User: The target is the bacterial ribonuclease VapC: MVFVDTSALYALLDRDDAHHQEAAQAFVDLLRRRVRLHTHAYVVVESFALVQRRLGMEAARVLAHDLLGVVRVAPVDEGLHQAALTATLASGRRDVSLVDWTSFLFMRDRKIEKAFAYDAHFWEQGFKPVQENHG

The starting nanobody, numbered sequentially like the target, is: EVQLLESGGGLVQPGGSLRLSCAASGRIISNNNLAWFRQAPGKERELVSEITKRGKIDYADSVKGRFTISRDNSKNTLYLQMNSLKPEDTAVYYCNAFKQSSSELEFYWGQGTLVTVSS

A model of the two together, with the target as the first chain:
């Protein structure tokens, strides 16, 4: 089971992203290995906002139909929301968003150890990158 | 623009057969890795079978020996022959084409065709 972050979804859609080639390879490998891909509703909202603004509606359709079609999206219930909000405010860090804290708590609650992400905050929290099949 | 259009779904009794077709625009069938995915109610979409650009074929364990993927480049069509159908095969089946290059991923879905296996 792998958690999918906004940074990976964005890298897949933006050909100019520094991680685009790496993300494309990782995504295909995850699908071929039949790895279960999970995320939550706040990542979806964040991803659409970013993609619509930076890449336009054609890319937003690809996100909705082509990428999120193979990702299970969980709701963010009140308990998770309040815990993530508390963590965000208690940390005091501008660079770690509410969405990031929601993701970290989501992963811990579900015992998900690996993230498909290009955001170092996941590694700082002790999560592992997806295993690559290329060098 | 790319179009993938599935057909051939329907209601069938257990033990029956169906042949799914996916008609593609352009040269999609000859130039891409091709796959069938399915999504049962309440479940994530799963890879059923792939045929790579180079012709390597893979099946999910649950369908090996019963399903056959094939393509016809001259008709620009991907097929899935489904034999010995079981209630567990009930799902929306999606045609997929993808091409990965050093600079981009192209990844396309059809709209899906419903297969219902029940008495």
């Amino acid at each position: 089971m792998v958690f999918v972050d906004t940074s990976a979804l964005y890298a897949l859609l933006d050909r100019d992203d520094a991680h685009h080639q790496e993300a494309a390879q990782a995504f295909v490998d995850l699908l071929r290995r039949r790895v279960r891909l999970h995320t939550h509703a706040y990542v979806v909202v964040e991803s659409f906002a970013l993609v619509q603004r930076r890449l336009g509606m054609e890319a937003a359709r690809v996100l909705a139909h082509d990428l999120l079609g193979v990702v299970r999206v969980a709701p963010v219930d009140e308990g998770l929301h309040q815990a993530a909000l508390t963590a965000t405010l208690a940390s005091g860090r501008r660079d770690v968003s509410l969405v990031d804290w929601t993701s970290f708590l989501f992963m811990r609650d579900r015992k998900i150890e690996k993230a498909f992400a290009y955001d170092a905050h996941f590694w700082e929290q002790g999560f592992k990158p997806v295993q690559e099949n290329h060098g | 623009e790319v179009q993938l259009l599935e057909s051939g779904g329907g209601l069938v009794q257990p033990g029956g057969s169906l042949r799914l077709s996916c008609a593609a625009s352009g040269r999609i069938i000859s130039n891409n890795n091709l796959a069938w995915f399915r999504q049962a109610p309440g479940k994530e979409r799963e890879l059923v079978s792939e045929i790579t650009k180079r012709g390597k074929i893979d099946y999910a364990d649950s369908v090996k020996g019963r399903f056959t993927i094939s393509r016809d480049n001259s008709k620009n069509t991907l097929y899935l022959q489904m034999n010995s159908l079981k209630p567990e095969d009930t799902a929306v089946y999606y045609c997929n084409a993808f091409k990965q290059s050093s600079s981009e991923l192209e990844f396309y879905w059809g709209q899906g065709t419903l297969v219902t296996v029940s008495s």

Expert: All structures and outcomes discussed here are computed predictions, not measurements.

User: What do N33Y in the binder's CDR1 and Y59F in its CDR2 do?

Expert: The modelled interface deteriorates sharply. Binder Asn33 and Tyr59 only graze target Arg32 and Arg34, respectively. The variant cannot be placed reliably, and those slight contacts do not explain the loss.

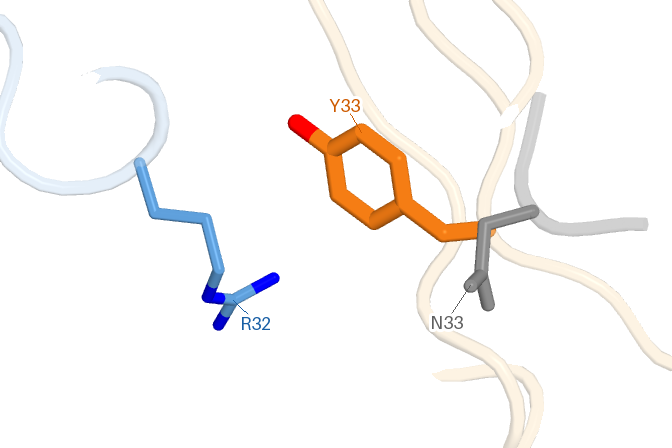
N33Y beside target Arg32, with the old side chain gray, the new one orange and target residues blue. Throughout, dashed lines are the polar contacts of just the one model drawn; the text counts only contacts that most of the models share.

User: What about Q100Y and L105M in CDR3?

Expert: Against the starting design, the modelled interface deteriorates severely. Originally, binder Gln100 hydrogen-bonds to target Gln25, and binder Leu105 rests against target Ala24. With no dependable structure for the variant, neither substitution can be singled out.

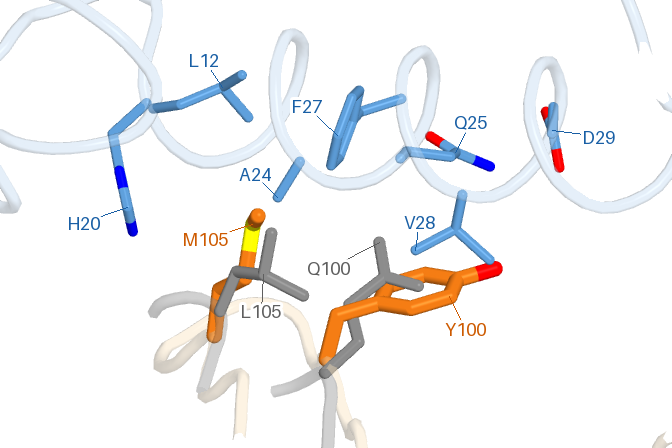
Q100Y and L105M, with target residues including Ala24 and Gln25.

User: And E104Y with L105F, in the same loop?

Expert: This pair also brings a large deterioration. Tyrosine removes the charge behind binder Glu104's salt bridge to target Arg15, while phenylalanine enlarges the side chain facing target Ala24. Where either ring settles is uncertain.

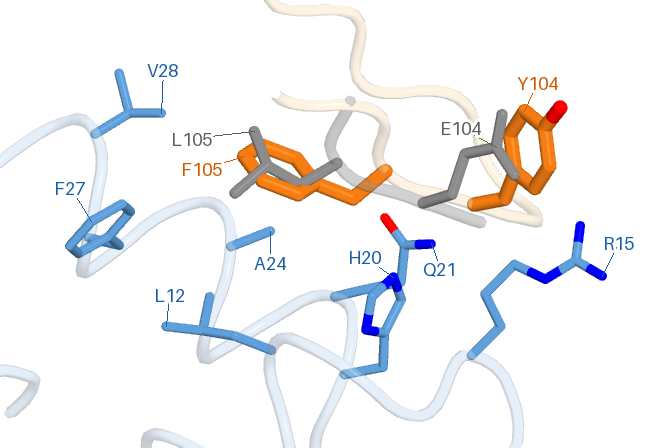
E104Y and L105F near target Arg15, Ala24 and Phe27.

User: How do T52N in CDR2 and F98Y in CDR3 fare?

Expert: The modelled interface deteriorates greatly. Binder Thr52 hardly reaches target Arg32, whereas binder Phe98 lies against target Val28 and Arg32. An added hydroxyl might suit that partly nonpolar spot poorly, but there is no reliable pose to check.

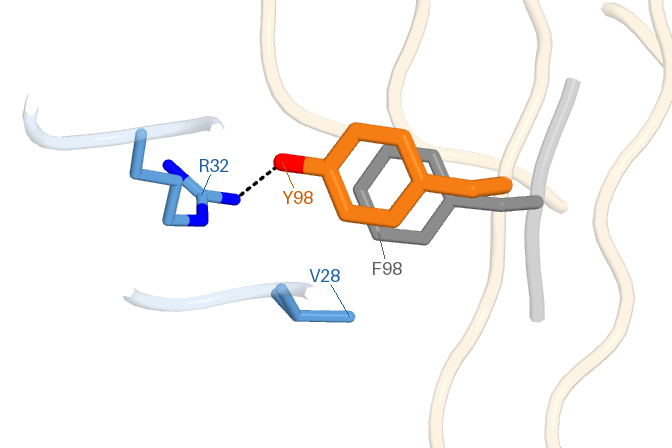
F98Y beside target Val28 and Arg32.

User: What happens with Y59I in CDR2 and S102L in CDR3?

Expert: Again the modelled interface deteriorates steeply, so the starting sequence remains the working design. The original residues merely brush target Arg34 and Gln21, respectively, and the variant's placement is unresolved, leaving the cause unclear.

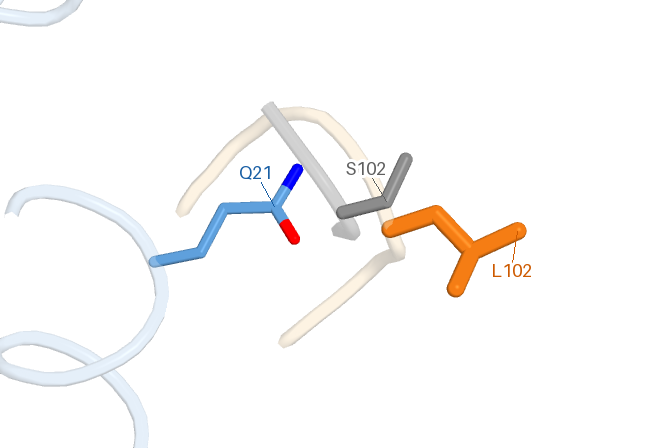
S102L beside target Gln21.

User: What about S103R and E104G in CDR3?

Expert: The modelled interface improves, and this variant becomes the working design. Binder Ser103's backbone hydrogen bond with target His20 disappears, as does binder Glu104's salt bridge to target Arg15, and both replacements make only glancing contact. However, binder Ser101 gains a backbone hydrogen bond with target Gln21, and binder Glu50 now packs against target Arg32. Glycine's flexibility may let the loop settle differently, though its effect is not isolated.

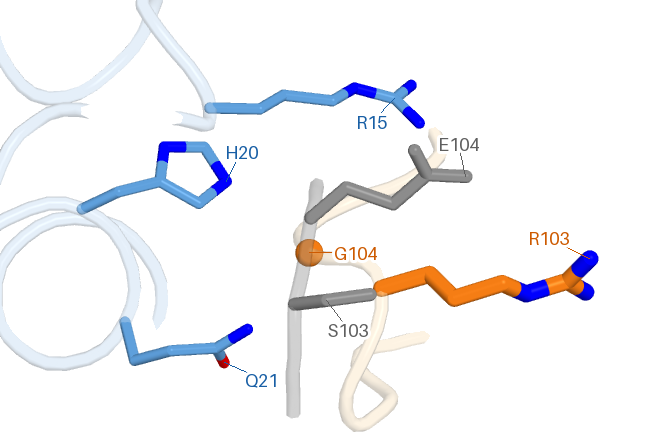
S103R and E104G near target Arg15, His20 and Gln21.

User: What follows from E50D in CDR2 and F98D in CDR3?

Expert: Relative to the working design, the modelled interface deteriorates. Binder Asp50 keeps the salt bridge to target Arg32, and binder Asp98 adds another while still touching target Val28. But the aromatic packing against that arginine goes, along with binder Ser101's bond to target Gln21. A broad ring seems more useful here than another charge.

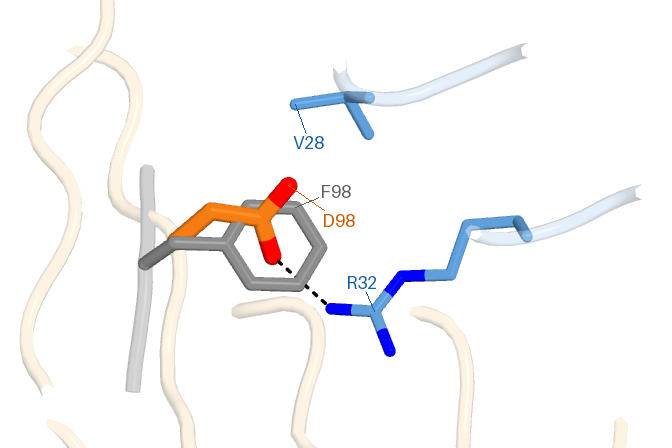
F98D with target Val28 and Arg32.

User: And F98W with Q100H, both in CDR3?

Expert: Together they improve the modelled interface, and both are carried forward. Binder Trp98 meets target Val28 and Arg32 as phenylalanine does, plausibly covering more surface. Like glutamine, binder His100 hydrogen-bonds to target Gln21 and contacts target Ala24 and Gln25, but it also packs against Gln21. Either substitution could account for the gain.

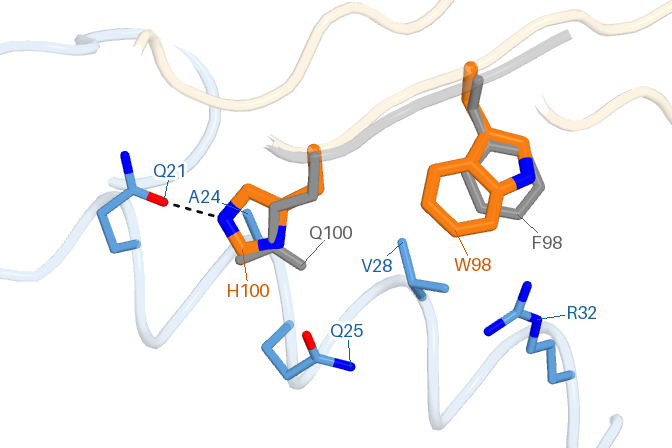
F98W and Q100H with target Gln21, Ala24, Gln25, Val28 and Arg32.

User: How about N33D in CDR1 with H100T in CDR3?

Expert: The modelled interface deteriorates. Binder Asp33 turns a marginal contact with target Arg32 into a salt bridge, but binder Thr100 retains only target Ala24, losing Gln21 and Gln25. The shorter side chain probably gives up more along this helix than the added charge returns.

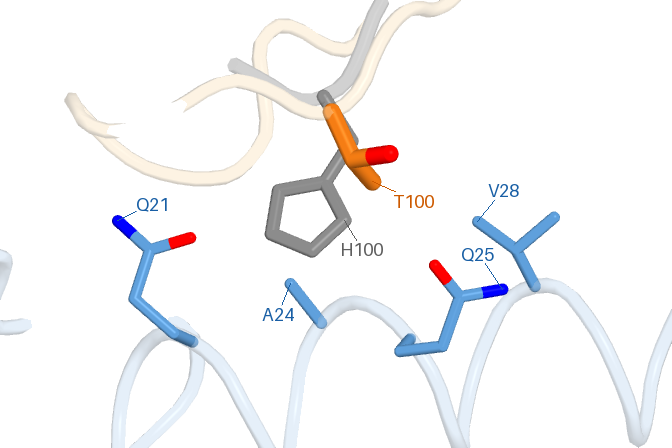
H100T near target Gln21, Ala24 and Gln25.

User: What do D58E in CDR2 and S102N in CDR3 do?

Expert: They make the modelled interface deteriorate sharply. Binder Asp58 forms a salt bridge with target Arg34, whereas glutamate, one carbon longer, finds no lasting contact. Binder Asn102 keeps serine's backbone hydrogen bond with target Gln21. That points toward D58E, suggesting that reach matters as well as charge.

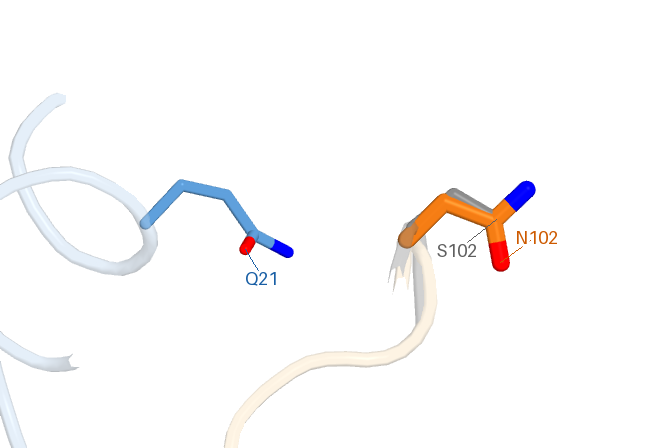
S102N beside target Gln21.

User: And the CDR3 pair H100Q and R103D?

Expert: The modelled interface holds about level, and the working design stays. Binder Gln100 packs less widely than histidine but hydrogen-bonds to both the backbone and side chain of target Gln21, perhaps compensating. Binder position 103 only skims target Arg15 with either charge.

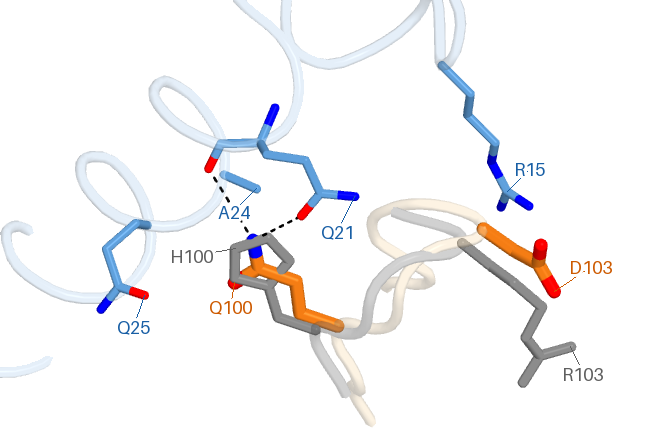
H100Q and R103D near target Arg15, Gln21 and Ala24.

User: What about S102P and L105P in that loop?

Expert: A severe deterioration follows, with no trustworthy placement. In the working design, these positions make backbone hydrogen bonds with target Gln21 and His20, respectively. Proline lacks an amide hydrogen and restricts the backbone, so it may disrupt that arrangement.

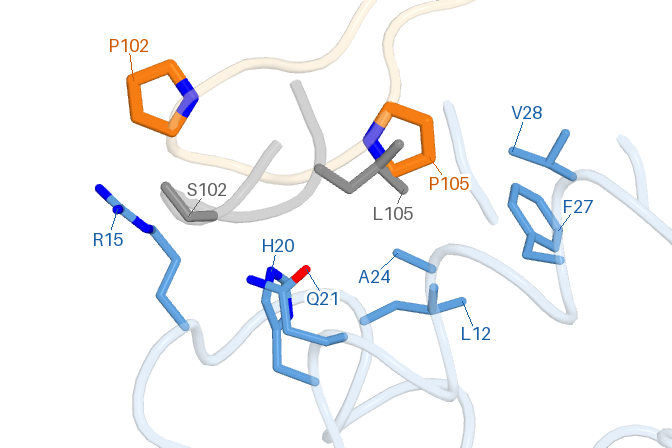
S102P and L105P near target His20, Gln21 and Ala24.

User: How do N33K in CDR1 and L105T in CDR3 compare?

Expert: The modelled interface deteriorates heavily, and the new contacts cannot be established. Lysine could be repelled by target Arg32, which asparagine scarcely meets, while threonine offers target Ala24 less nonpolar surface than leucine.

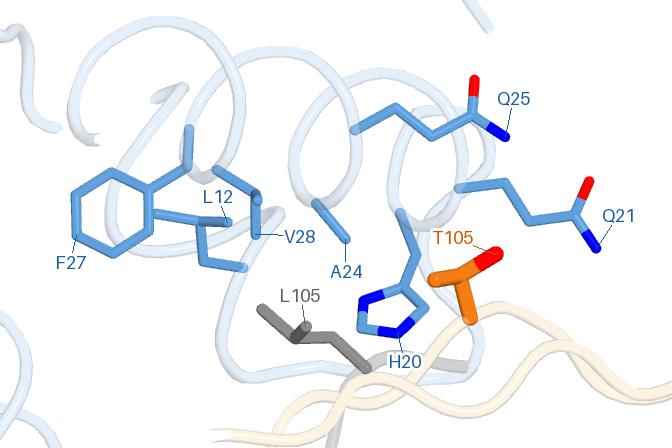
L105T with target residues including His20 and Ala24.

User: What comes of G104L and F107P in CDR3?

Expert: Here too the modelled interface deteriorates greatly, leaving no credible pose. Binder Gly104 has little target contact, but binder Phe107 sits against target Phe27 and Leu31. Losing that ring, stiffening the loop, or both could be responsible.

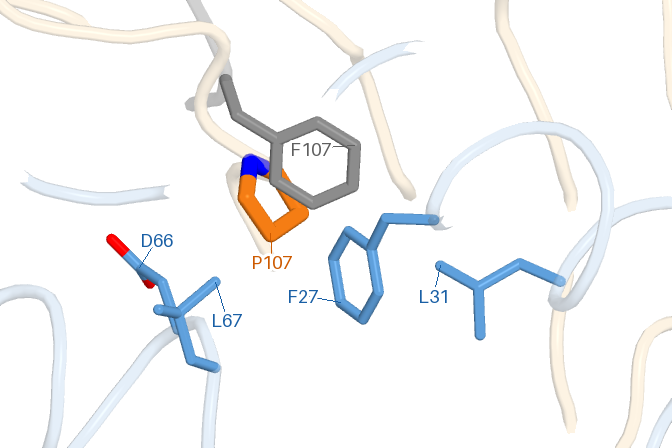
F107P near target Phe27, Leu31, Asp66 and Leu67.

User: And H100L with L105F, also in CDR3?

Expert: The modelled interface improves, making this the working design. Binder Leu100 gives up histidine's hydrogen bond but still lies along target Gln21, Ala24 and Gln25. Binder Phe105 preserves leucine's contacts with target His20 and Ala24 and extends to target Leu12, Phe27 and Val28. Filling this hydrophobic patch probably helps, although the earlier deterioration with L105F and E104Y suggests that any benefit depends on the surrounding loop.

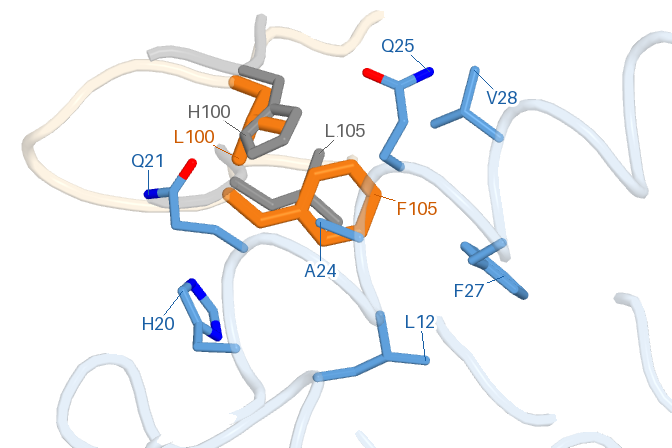
H100L and L105F with target residues including Leu12, Ala24, Phe27 and Val28.

User: What about the neighbouring S101N and S102A?

Expert: The modelled interface is essentially unchanged, so neither is kept. Binder position 101 retains its backbone hydrogen bond with target Gln21, and binder position 102 only grazes that residue before and after. These side chains appear to contribute little.

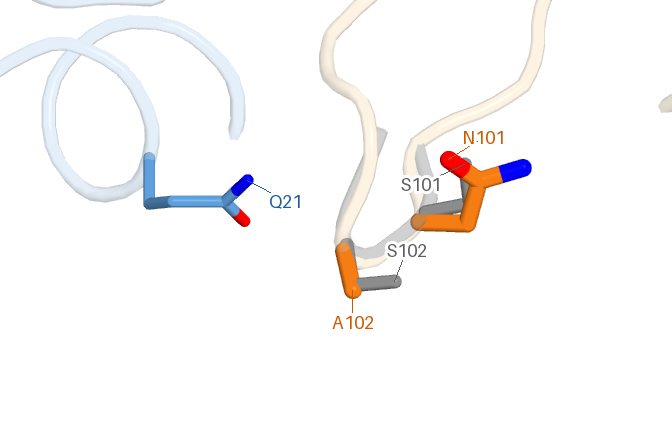
S101N and S102A beside target Gln21.

User: Which design comes out best, and what does this target want from a binder?

Expert: The best carries F98W, Q100L, S103R, E104G and L105F: EVQLLESGGGLVQPGGSLRLSCAASGRIISNNNLAWFRQAPGKERELVSEITKRGKIDYADSVKGRFTISRDNSKNTLYLQMNSLKPEDTAVYYCNAWKLSSRGFEFYWGQGTLVTVSS

Its modelled interface improves greatly on the start and is predicted with confidence.

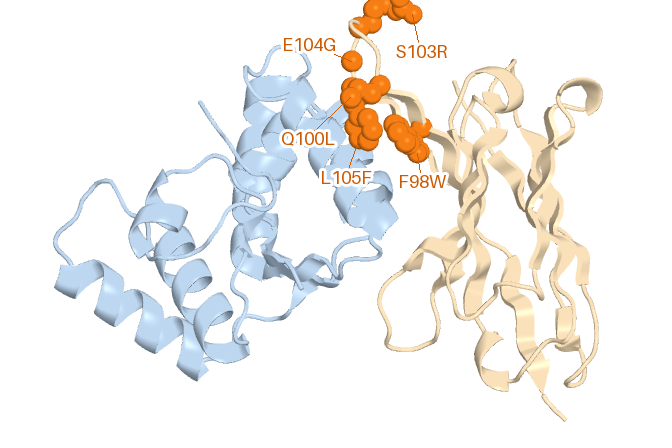
The final complex, with the target pale blue, the binder pale orange and side chains that differ from the start as orange spheres.

The predictions favor a hydrophobic CDR3 face against the target's helices. Binder Trp98 supplies a broad ring over target Val28 and Arg32, and binder Leu100 is long enough to span target Gln21 to Gln25. Binder Phe105 and Phe107 cover the nonpolar surface around target Phe27, perhaps helped by flexibility at binder Gly104.

They also favor acidic CDR2 side chains of suitable reach, with binder Glu50 and Asp58 pairing with target Arg32 and Arg34. The framework contributes too, though no variant tests it: binder Arg45 and Trp109 hydrogen-bond to the backbone of target Gly69 and Asp66, respectively.

Because every substitution comes paired with another, the cautions are tentative. The predictions disfavor prolines in the contacting stretch of CDR3, threonine at binder positions 100 or 105, lengthening binder Asp58, and trading aromatic packing for an extra salt bridge.